The target is coenzyme PQQ synthesis protein D (PqqD) from Methanobacterium, or possibly one domain of it, and the binder is a 125-residue nanobody.

Target sequence: MNKIYDISSLVVADDVVSCNLDDEVAILNTQSGIYYGLDPIGAKIWNSLQKPCSISDLIELILEEYDVEEERFKTDLLDLVNDLKEKGLVKVNVSN

Starting nanobody: QVQLVESGGGSVQAGGSLRLSCAASGYTSGIAVVGWFRQAPGKEREGVAALFIEAGATYYADSVKGRFTVSLDNAKNTVYLQMNSLKPEDTALYYCAAWLRPGGLGGLAEDEGYWGQGTQVTVSA

Modelled complex:
């Protein structure tokens, strides 16, 4: 991807609660009342976002642990991050 | 496929207690999360309490923490909300909700859940 995402960090939003269910995660937005689920790779990403984390950090984390094709994963990660932001599940932390 | 019927609402004076019940029927074995939401007149609906069934983890809004307790009776397929030390600010229409475990396909799967019709709680000063 590119260096613009390296200066941005993401973190779980305030009105969101979650719980691990085996290697997946269940998420409830307490404002909207909408429940979400994430598969094992998504759950790993979600758990890392309990503290501020950049896109570059997330890429490094997953490539260290999983044998996935890098360019496809980067695309899928960006799609997931955009989905999470659109649903109000994560927030961007660009100042710090 | 899941039906939820709330009961136990009513009027009580500040400092009192009420226990809300939410009877679930239909495909209850697939329920992963149960919760209570409330909506006061002129306000947005807000989450009050939730129970993640398999993990046994609970959530409570800051405004009710220490006063409200969510629990589940599996034998009766009934979710309870025990409300103690009630305040006038707790006056609202209380909804029970349940969510099935959504089928994820390598991404974010979502479920709007099943909702009851609500039960009124009124706390007078």
């Amino acid at each position: 991807m590119n260096k613009i995402y390296d200066i941005s960090s993401l973190v779980v939003a305030d009105d969101v609660v979650s719980c691990n269910l085996d290697d997946e995660v269940a998420i409830l937005n307490t404002q909207s009342g909408i429940y979400y689920g994430l598969d094992p790779i998504g759950a790993k990403i979600w758990n890392s976002l309990q503290k501020p984390c950049s896109i570059s950090d997330l890429i490094e984390l997953i490539l260290e642990e999983y044998d996935v094709e890098e360019e496809r994963f980067k695309t899928d990660l960006l799609d997931l991050v955009n989905d999470l932001k659109e649903k109000g599940l994560v927030k961007v932390n660009v100042s710090n | 496929q899941v039906q939820l019927v709330e009961s136990g609402g009513g009027s009580v004076q500040a400092g009192g207690s009420l226990r809300l019940s939410c009877a679930a029927s239909g495909y209850t074995s697939g329920i992963a999360v149960v919760g209570w939401f409330r909506q006061a007149p002129g306000k947005e609906r807000e989450g009050v309490a939730a129970l993640f069934i398999e993990a046994g983890a609970t959530y409570y809004a800051d405004s009710v923490k220490g006063r409200f307790t969510v629990s589940l009776d599996n034998a009766k397929n009934t979710v309870y909300l025990q409300m103690n030390s009630l305040k006038p600010e707790d006056t609202a229409l209380y909804y029970c909700a349940a969510w099935l475990r959504p089928g994820g396909l390598g991404g974010l799967a979502e479920d709007e859940g099943y909702w009851g019709q609500g039960t009124q709680v009124t706390v007078s000063a």

The site spans target strands within Val17 to Leu38, nearby loop residues including Thr30 and Asp39, and a helical face bearing Leu80, Asp83, Leu84 and Lys87. Numbering runs sequentially along each chain, not by an antibody scheme. All structures and binding effects here are computed, and none has been tested experimentally. Each step changes the parent, the best nanobody so far.

If Ala109 to Asn, Glu110 to Gln and Glu112 to Leu were adopted in CDR3, would they be worth keeping? No, predicted binding declines. Asn109 retains the backbone hydrogen bond to the target's Gly37, and Gln110 and Leu112 gain packing on its Ile34. Neutral Gln110, however, loses the salt bridge to the target's Lys87, while the binder's Arg101 switches its own from target Glu24 to Asp22. No single change can be blamed, and the parent stays.

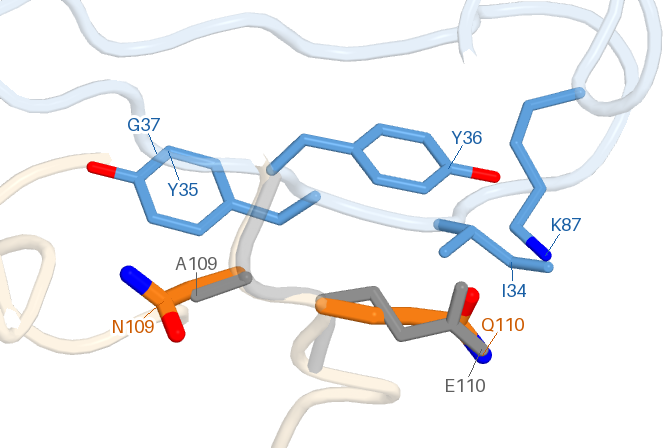
Glu110 to Gln and Ala109 to Asn near target Ile34 to Gly37 and Lys87, with old side chains gray, new ones orange and target residues blue. In every panel, a dashed line is a polar contact in that particular model; the text follows the consensus of the predictions, so the two can differ.

How do Ala50 to Trp in CDR2 and Leu108 to Phe in CDR3 change affinity? They probably lower it. In the parent, Ala50 grazes the target's Leu28, and Leu108 nestles among its Tyr36, Leu38, Asp83, Leu84 and Leu89. The variant cannot be placed reliably, so crowding by either larger ring is only a guess.

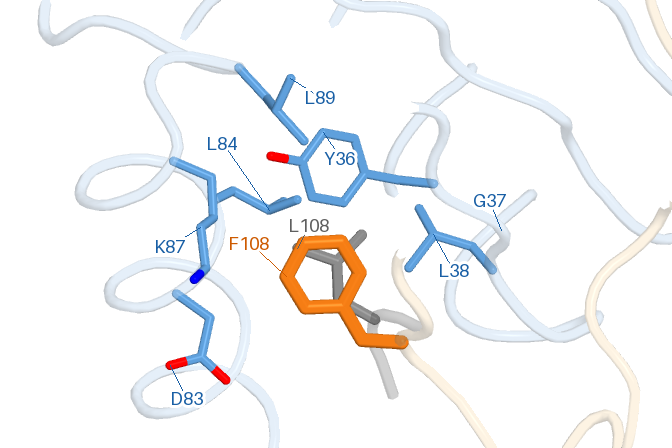
Leu108 to Phe amid target Tyr36, Leu38, Asp83, Leu84, Lys87 and Leu89.

What verdict describes the predicted binding consequence of Tyr59 to Leu in CDR2? Decline. The tyrosine rests against the target's Val17 and Thr30, and with leucine the model finds no dependable binding arrangement. A shorter, branched side chain may fail to cover the surface that the flat ring does.

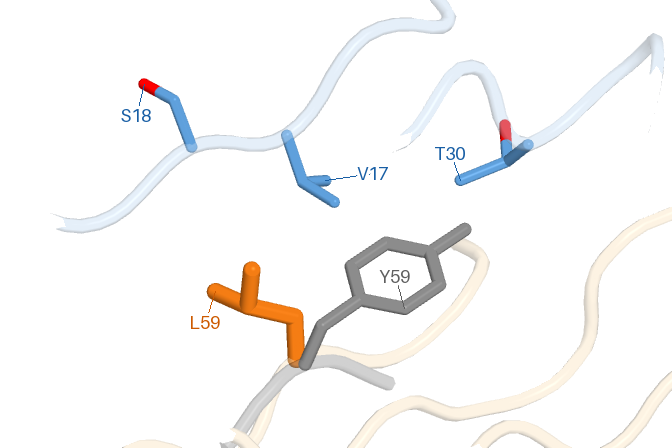
Tyr59 to Leu beside target Val17, Ser18 and Thr30.

Would you expect Gly106 to Arg in CDR3 to destabilise the complex? No, stability likely stays about the same, and the parent is retained. The glycine's backbone hydrogen bond to the target's Asp39 disappears, and the arginine finds no lasting partner. A nearby opposite charge does not guarantee a salt bridge.

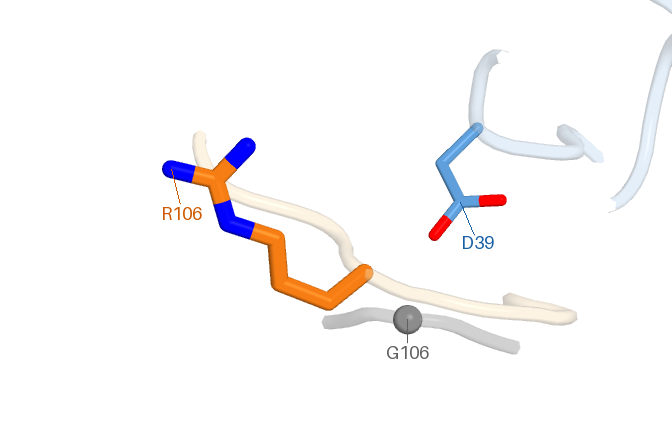
Gly106 to Arg near target Asp39.

Suppose Gly107 to Ser were introduced into CDR3: what would happen to binding? It would probably weaken. Glycine brushes the target's Gly37, Leu38 and Asp39, whereas serine brushes Gly37, Leu38 and Leu80. Such faint contacts explain little, though the loop may need a backbone shape that glycine adopts more easily.

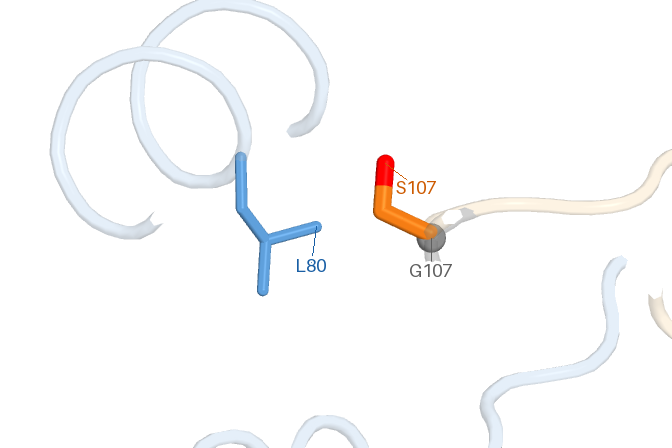
Gly107 to Ser near target Leu80.

Would Ala57 to Lys in CDR2 be worth keeping for binding purposes? Yes, modelled binding improves, and this variant becomes the parent. Alanine hardly reaches the target's Cys19, but lysine lies against it and hydrogen bonds to the backbone of target Ser18. Its long hydrocarbon stem and polar tip seem to suit this strand, even though the binder's Arg101 loses its salt bridge to target Glu24.

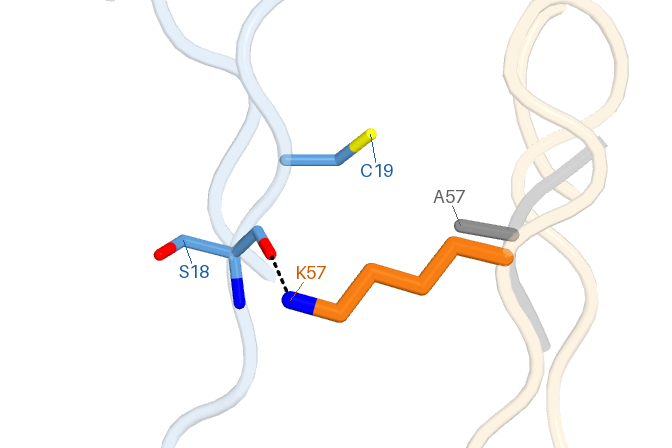
Ala57 to Lys beside target Ser18 and Cys19.

How does Glu54 to Ile in CDR2 affect affinity? It probably lowers it. The change removes a negative charge close to the target's Asp22 and adds packing on its Leu21. Both would ordinarily help, so the contacts leave this result unexplained.

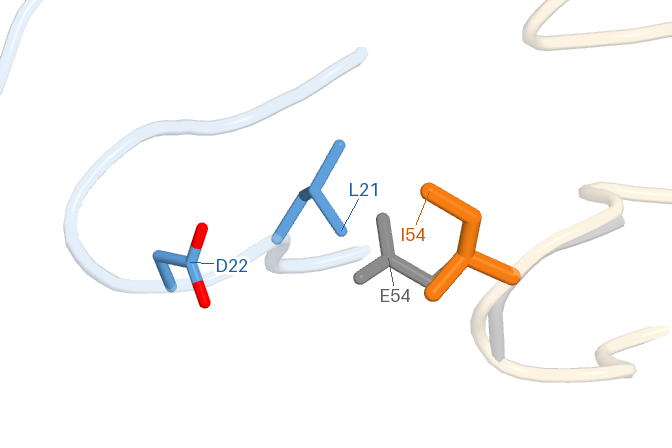
Glu54 to Ile near target Leu21 and Asp22.

What is predicted for binding with Tyr59 to Ile and Leu108 to Gly? Decline, and a steep one. No trustworthy pose emerges. The changes remove the ring on the target's Val17 and Thr30 and the side chain in its pocket around Tyr36, Leu38, Leu84 and Leu89. Two separate anchors are plausibly lost at once, though their shares are unknown.

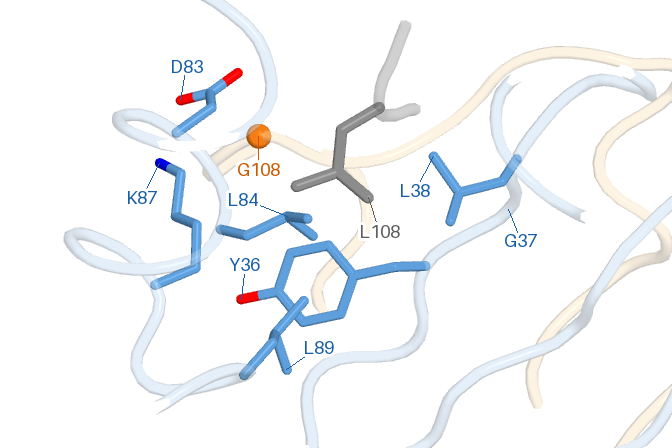
Leu108 to Gly near target Tyr36, Leu38, Leu84 and Leu89, with the variant laid onto the parent's pose.

Would you expect Arg101 to Pro and Asp111 to Gly in CDR3 to destabilise the complex? No, it is likely stabilised, and both pass into the new parent. Arg101 had been paired with the target's Asp22, whereas proline only skims its Tyr35. Gly111 keeps the backbone hydrogen bond to that tyrosine but loses the packing.

Elsewhere, the binder's Glu54 no longer sits close to target Asp22, its Pro102 stops packing on target Tyr35, and its Glu110 loses the salt bridge to target Lys87. Relieved repulsion or a better loop shape might outweigh these losses, but neither change can be credited alone.

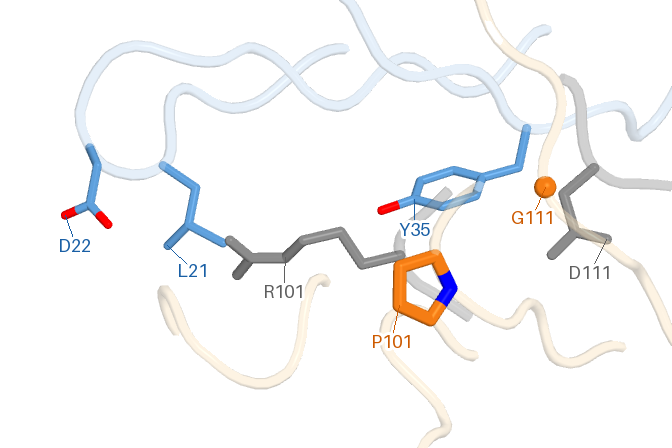
Asp111 to Gly and Arg101 to Pro near target Leu21, Asp22 and Tyr35.

Suppose Ala55 to Leu in CDR2 were introduced with Leu108 to Phe: what would binding do? It would probably weaken. Leu55 turns a glancing contact with the target's Cys19 into packing on Cys19 and Leu21. Phe108 keeps the leucine's partners and adds target Leu80, Asp83 and Lys87, while the binder's Gly107 gains a backbone hydrogen bond to target Asp39. The extra contacts may come with strain, but they do not themselves explain the decline.

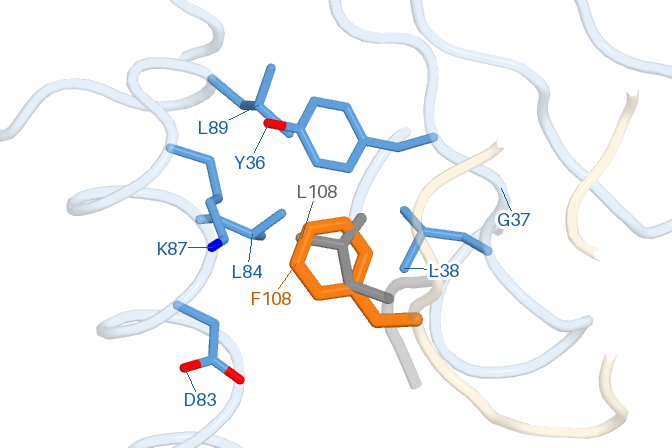
Leu108 to Phe among target Tyr36, Leu38, Asp83, Leu84, Lys87 and Leu89.

If Gly30 to Ser were adopted in CDR1, would it be worth keeping? Not especially; predicted binding barely changes, and the parent stands. Neither residue makes a persistent contact with the target, so the added hydroxyl apparently has nothing to offer.

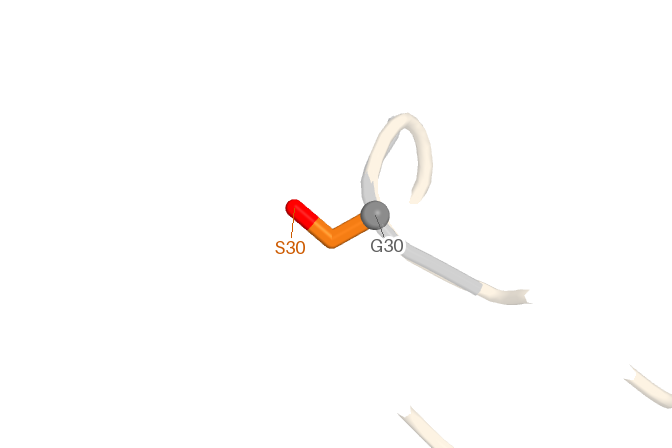
Gly30 to Ser, with no target residue close enough to be drawn.

How does Ala109 to Tyr in CDR3 change affinity? It probably lowers it. Tyrosine preserves the backbone hydrogen bond to the target's Gly37, packs on its Gly37 and Leu38, and hydrogen bonds to its Glu24. The binder's Pro102 also settles against target Tyr35 to Gly37. These gains do not account for the loss, although fitting the large ring may strain the loop.

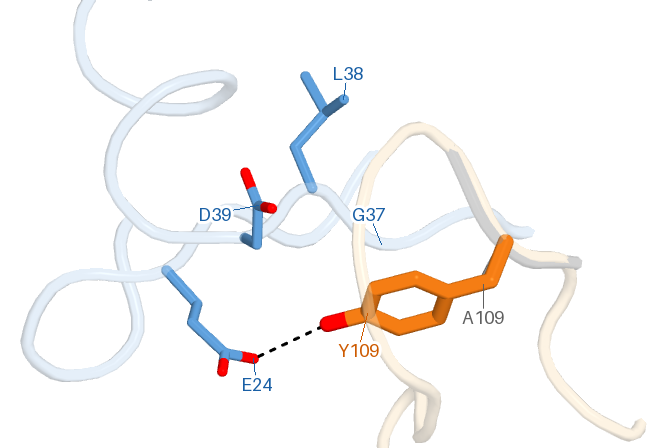
Ala109 to Tyr near target Glu24, Gly37, Leu38 and Asp39.

Which word sums up the expected binding effect of Ala55 to Pro, Trp99 to Tyr and Glu112 to Lys? Decline. Pro55 rests more fully on the target's Cys19 than alanine did. In CDR3, Tyr99 reproduces the tryptophan's packing on target Leu28, Gly33 and Tyr35 and its hydrogen bond to the Gly33 backbone. Position 112 holds no steady contact before or after, so the interface points to no culprit.

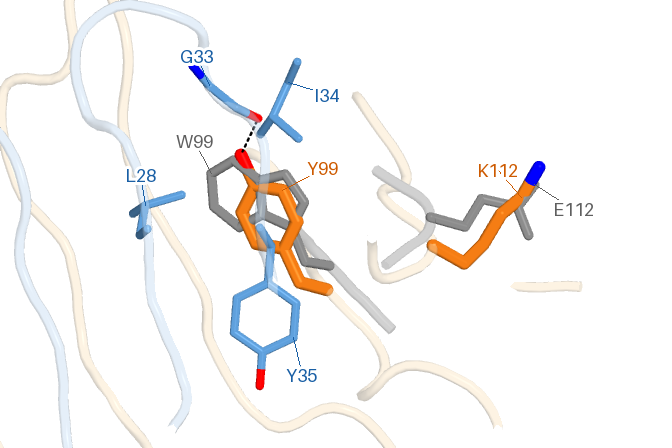
Trp99 to Tyr and Glu112 to Lys, with target Leu28, Gly33, Ile34 and Tyr35.

Would you expect Leu108 to Tyr, Ala109 to Leu and Glu110 to Trp to destabilise the complex? Yes, it is likely destabilised severely. The pose shifts, and Tyr108 hydrogen bonds to the target's Asp83 while giving up packing on its Tyr36, Leu84 and Leu89. Leu109 loses the backbone bond to target Gly37, and Trp110 moves from target Ile34 and Tyr36 to Tyr36 and Gly37. Together, the bulkier residues seem to push CDR3 out of register with the strand.

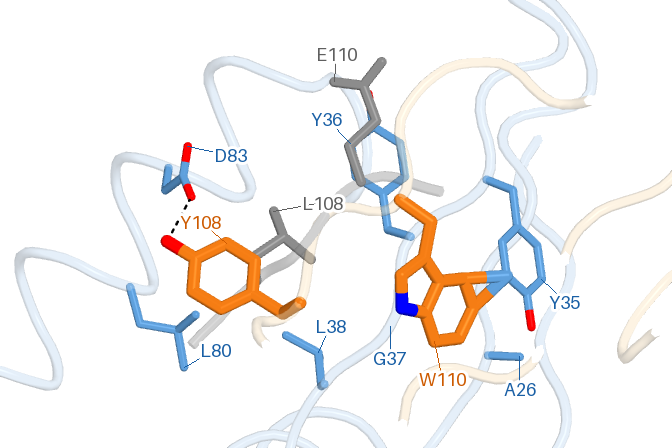
Leu108 to Tyr and Glu110 to Trp near target Tyr35 to Leu38, Leu80 and Asp83.

Suppose Phe52 to Tyr were introduced into CDR2: what would happen to binding? It would probably weaken sharply. Phenylalanine packs on the target's Val17, Ser18, Cys19 and Ala26. Tyrosine replaces the Val17 packing with a hydrogen bond to that residue's backbone, and the binder's Glu54 loses its contact with target Leu21. The site may be too snug for a hydroxyl, whose burial could cost more than the new bond repays.

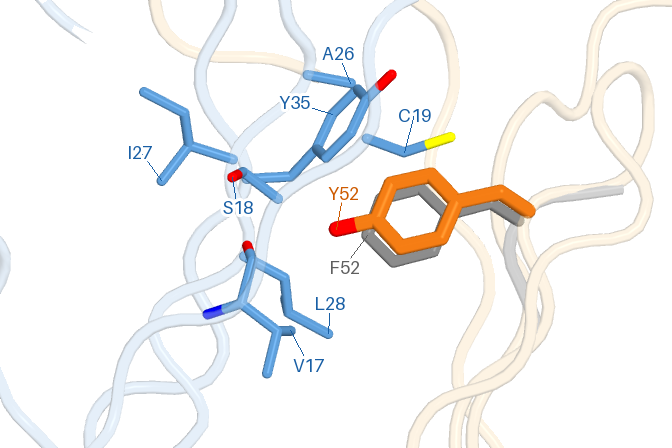
Phe52 to Tyr against target Val17, Ser18, Cys19 and Ala26.

Would Val33 to Tyr, Tyr59 to His and Trp99 to Met be worth adopting together? No, predicted binding falls steeply, and the model cannot settle on a pose. In the parent, Val33 in CDR1 and Trp99 both lean on the target's Tyr35, while Tyr59 covers its Val17 and Thr30. The effects cannot be separated, but the result fits the earlier declines on replacing Tyr59.

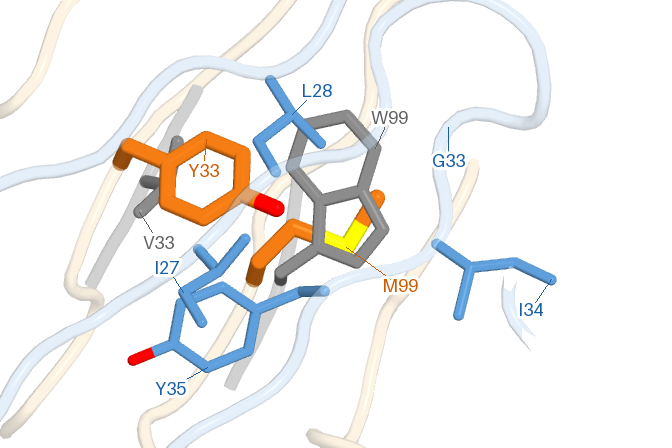
Trp99 to Met and Val33 to Tyr near target Leu28, Gly33 and Tyr35.

How does Leu108 to Asp change affinity? It probably lowers it drastically. Packing on the target's Tyr36, Leu38, Leu84 and Leu89 vanishes, along with the hydrogen bond from the binder's Gly107 to target Asp39. Aspartate makes no stable contact, presumably because burying a charge in an oily pocket beside the target's Asp83 is costly.

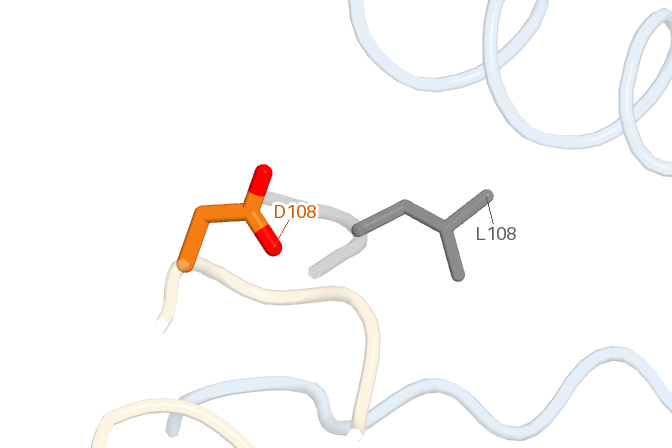
Leu108 to Asp, with the old binder laid onto the new pose and no target residue close enough to be drawn.

What should Val33 to Ile do to predicted binding? Weaken. Both side chains pack on the target's Tyr35, and the binder's Pro102 and Leu108 gain contacts with target Tyr35 and Asp83, respectively. No lost contact explains the result; perhaps the extra carbon crowds a space that valine already fills.

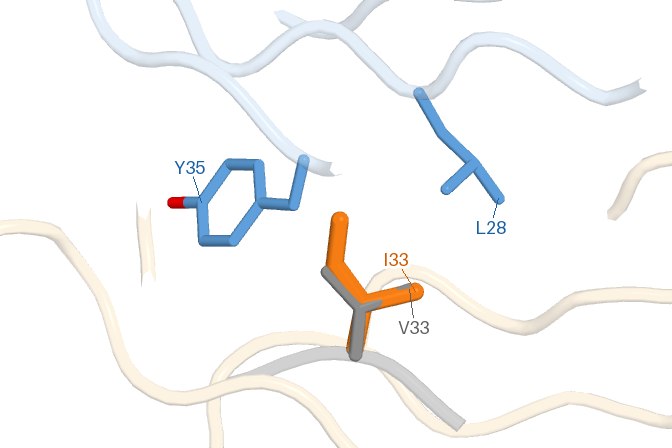
Val33 to Ile beside target Leu28 and Tyr35.

Would you expect Trp99 to Tyr, Gly106 to Asp and Ala109 to Thr to destabilise the complex? No, it is likely stabilised, and all three are kept. Tyr99 maintains the tryptophan's contacts with the target's Leu28, Gly33 and Tyr35, and Thr109 maintains the backbone bond to its Gly37. Asp106 brings a like charge close to target Asp39, which glycine only grazed.

Nearby, however, the binder's Leu105 now packs on target Leu38 and Asp39, and its Gly107 gains a backbone-to-backbone hydrogen bond with Asp39. A better seated loop may be the reason, though no one change is isolated and Tyr99 also appeared in a variant that declined.

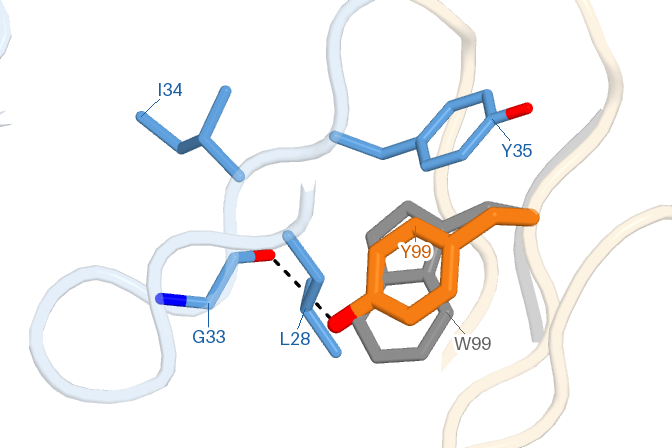
Trp99 to Tyr against target Leu28, Gly33, Ile34 and Tyr35.

This variant is the best overall, with a confidently modelled interface and far better predicted binding than the start. It carries Ala57 to Lys, Trp99 to Tyr, Arg101 to Pro, Gly106 to Asp, Ala109 to Thr and Asp111 to Gly.

Final nanobody: QVQLVESGGGSVQAGGSLRLSCAASGYTSGIAVVGWFRQAPGKEREGVAALFIEAGKTYYADSVKGRFTVSLDNAKNTVYLQMNSLKPEDTALYYCAAYLPPGGLDGLTEGEGYWGQGTQVTVSA

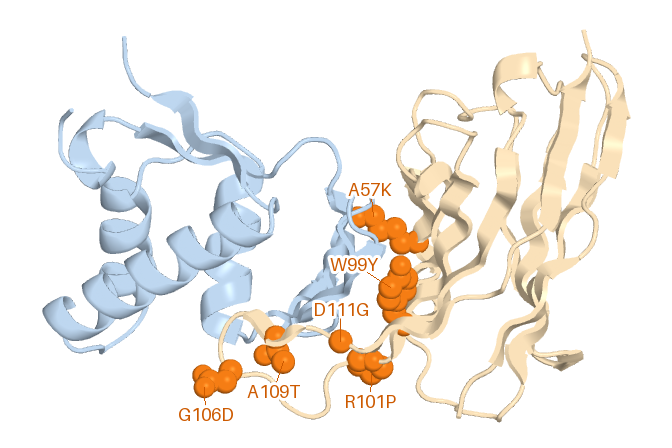
The whole final complex, with the target pale blue, the binder pale orange and side chains that differ from the start as orange spheres.

The predictions favor a CDR3 that runs along the target's strand, with backbone hydrogen bonds from binder positions 107, 109 and 111 to target Asp39, Gly37 and Tyr35. They favor glycine at 107, alanine or threonine at 109, and leucine at 108 in the pocket formed by the target's Tyr36, Leu38, Leu84 and Leu89. Around the target's Tyr35, the better designs keep the binder's compact Val33 and an aromatic residue at 99. Along target Val17 to Cys19, they use the binder's Phe52, Lys57 and Tyr59. Framework Phe37, Arg45, Gly47 and Trp115 meet the target's Thr30 to Gly33 loop, though none was varied.

The same predictions argue against a charge at 108, a hydroxyl on the ring at 52, replacing Tyr59, and extra bulk at 33 or a large ring at 109. The starting salt bridges appear dispensable, and added contacts often accompany weaker predicted binding. What the models favor is a close hydrophobic fit that leaves the backbone pairing intact.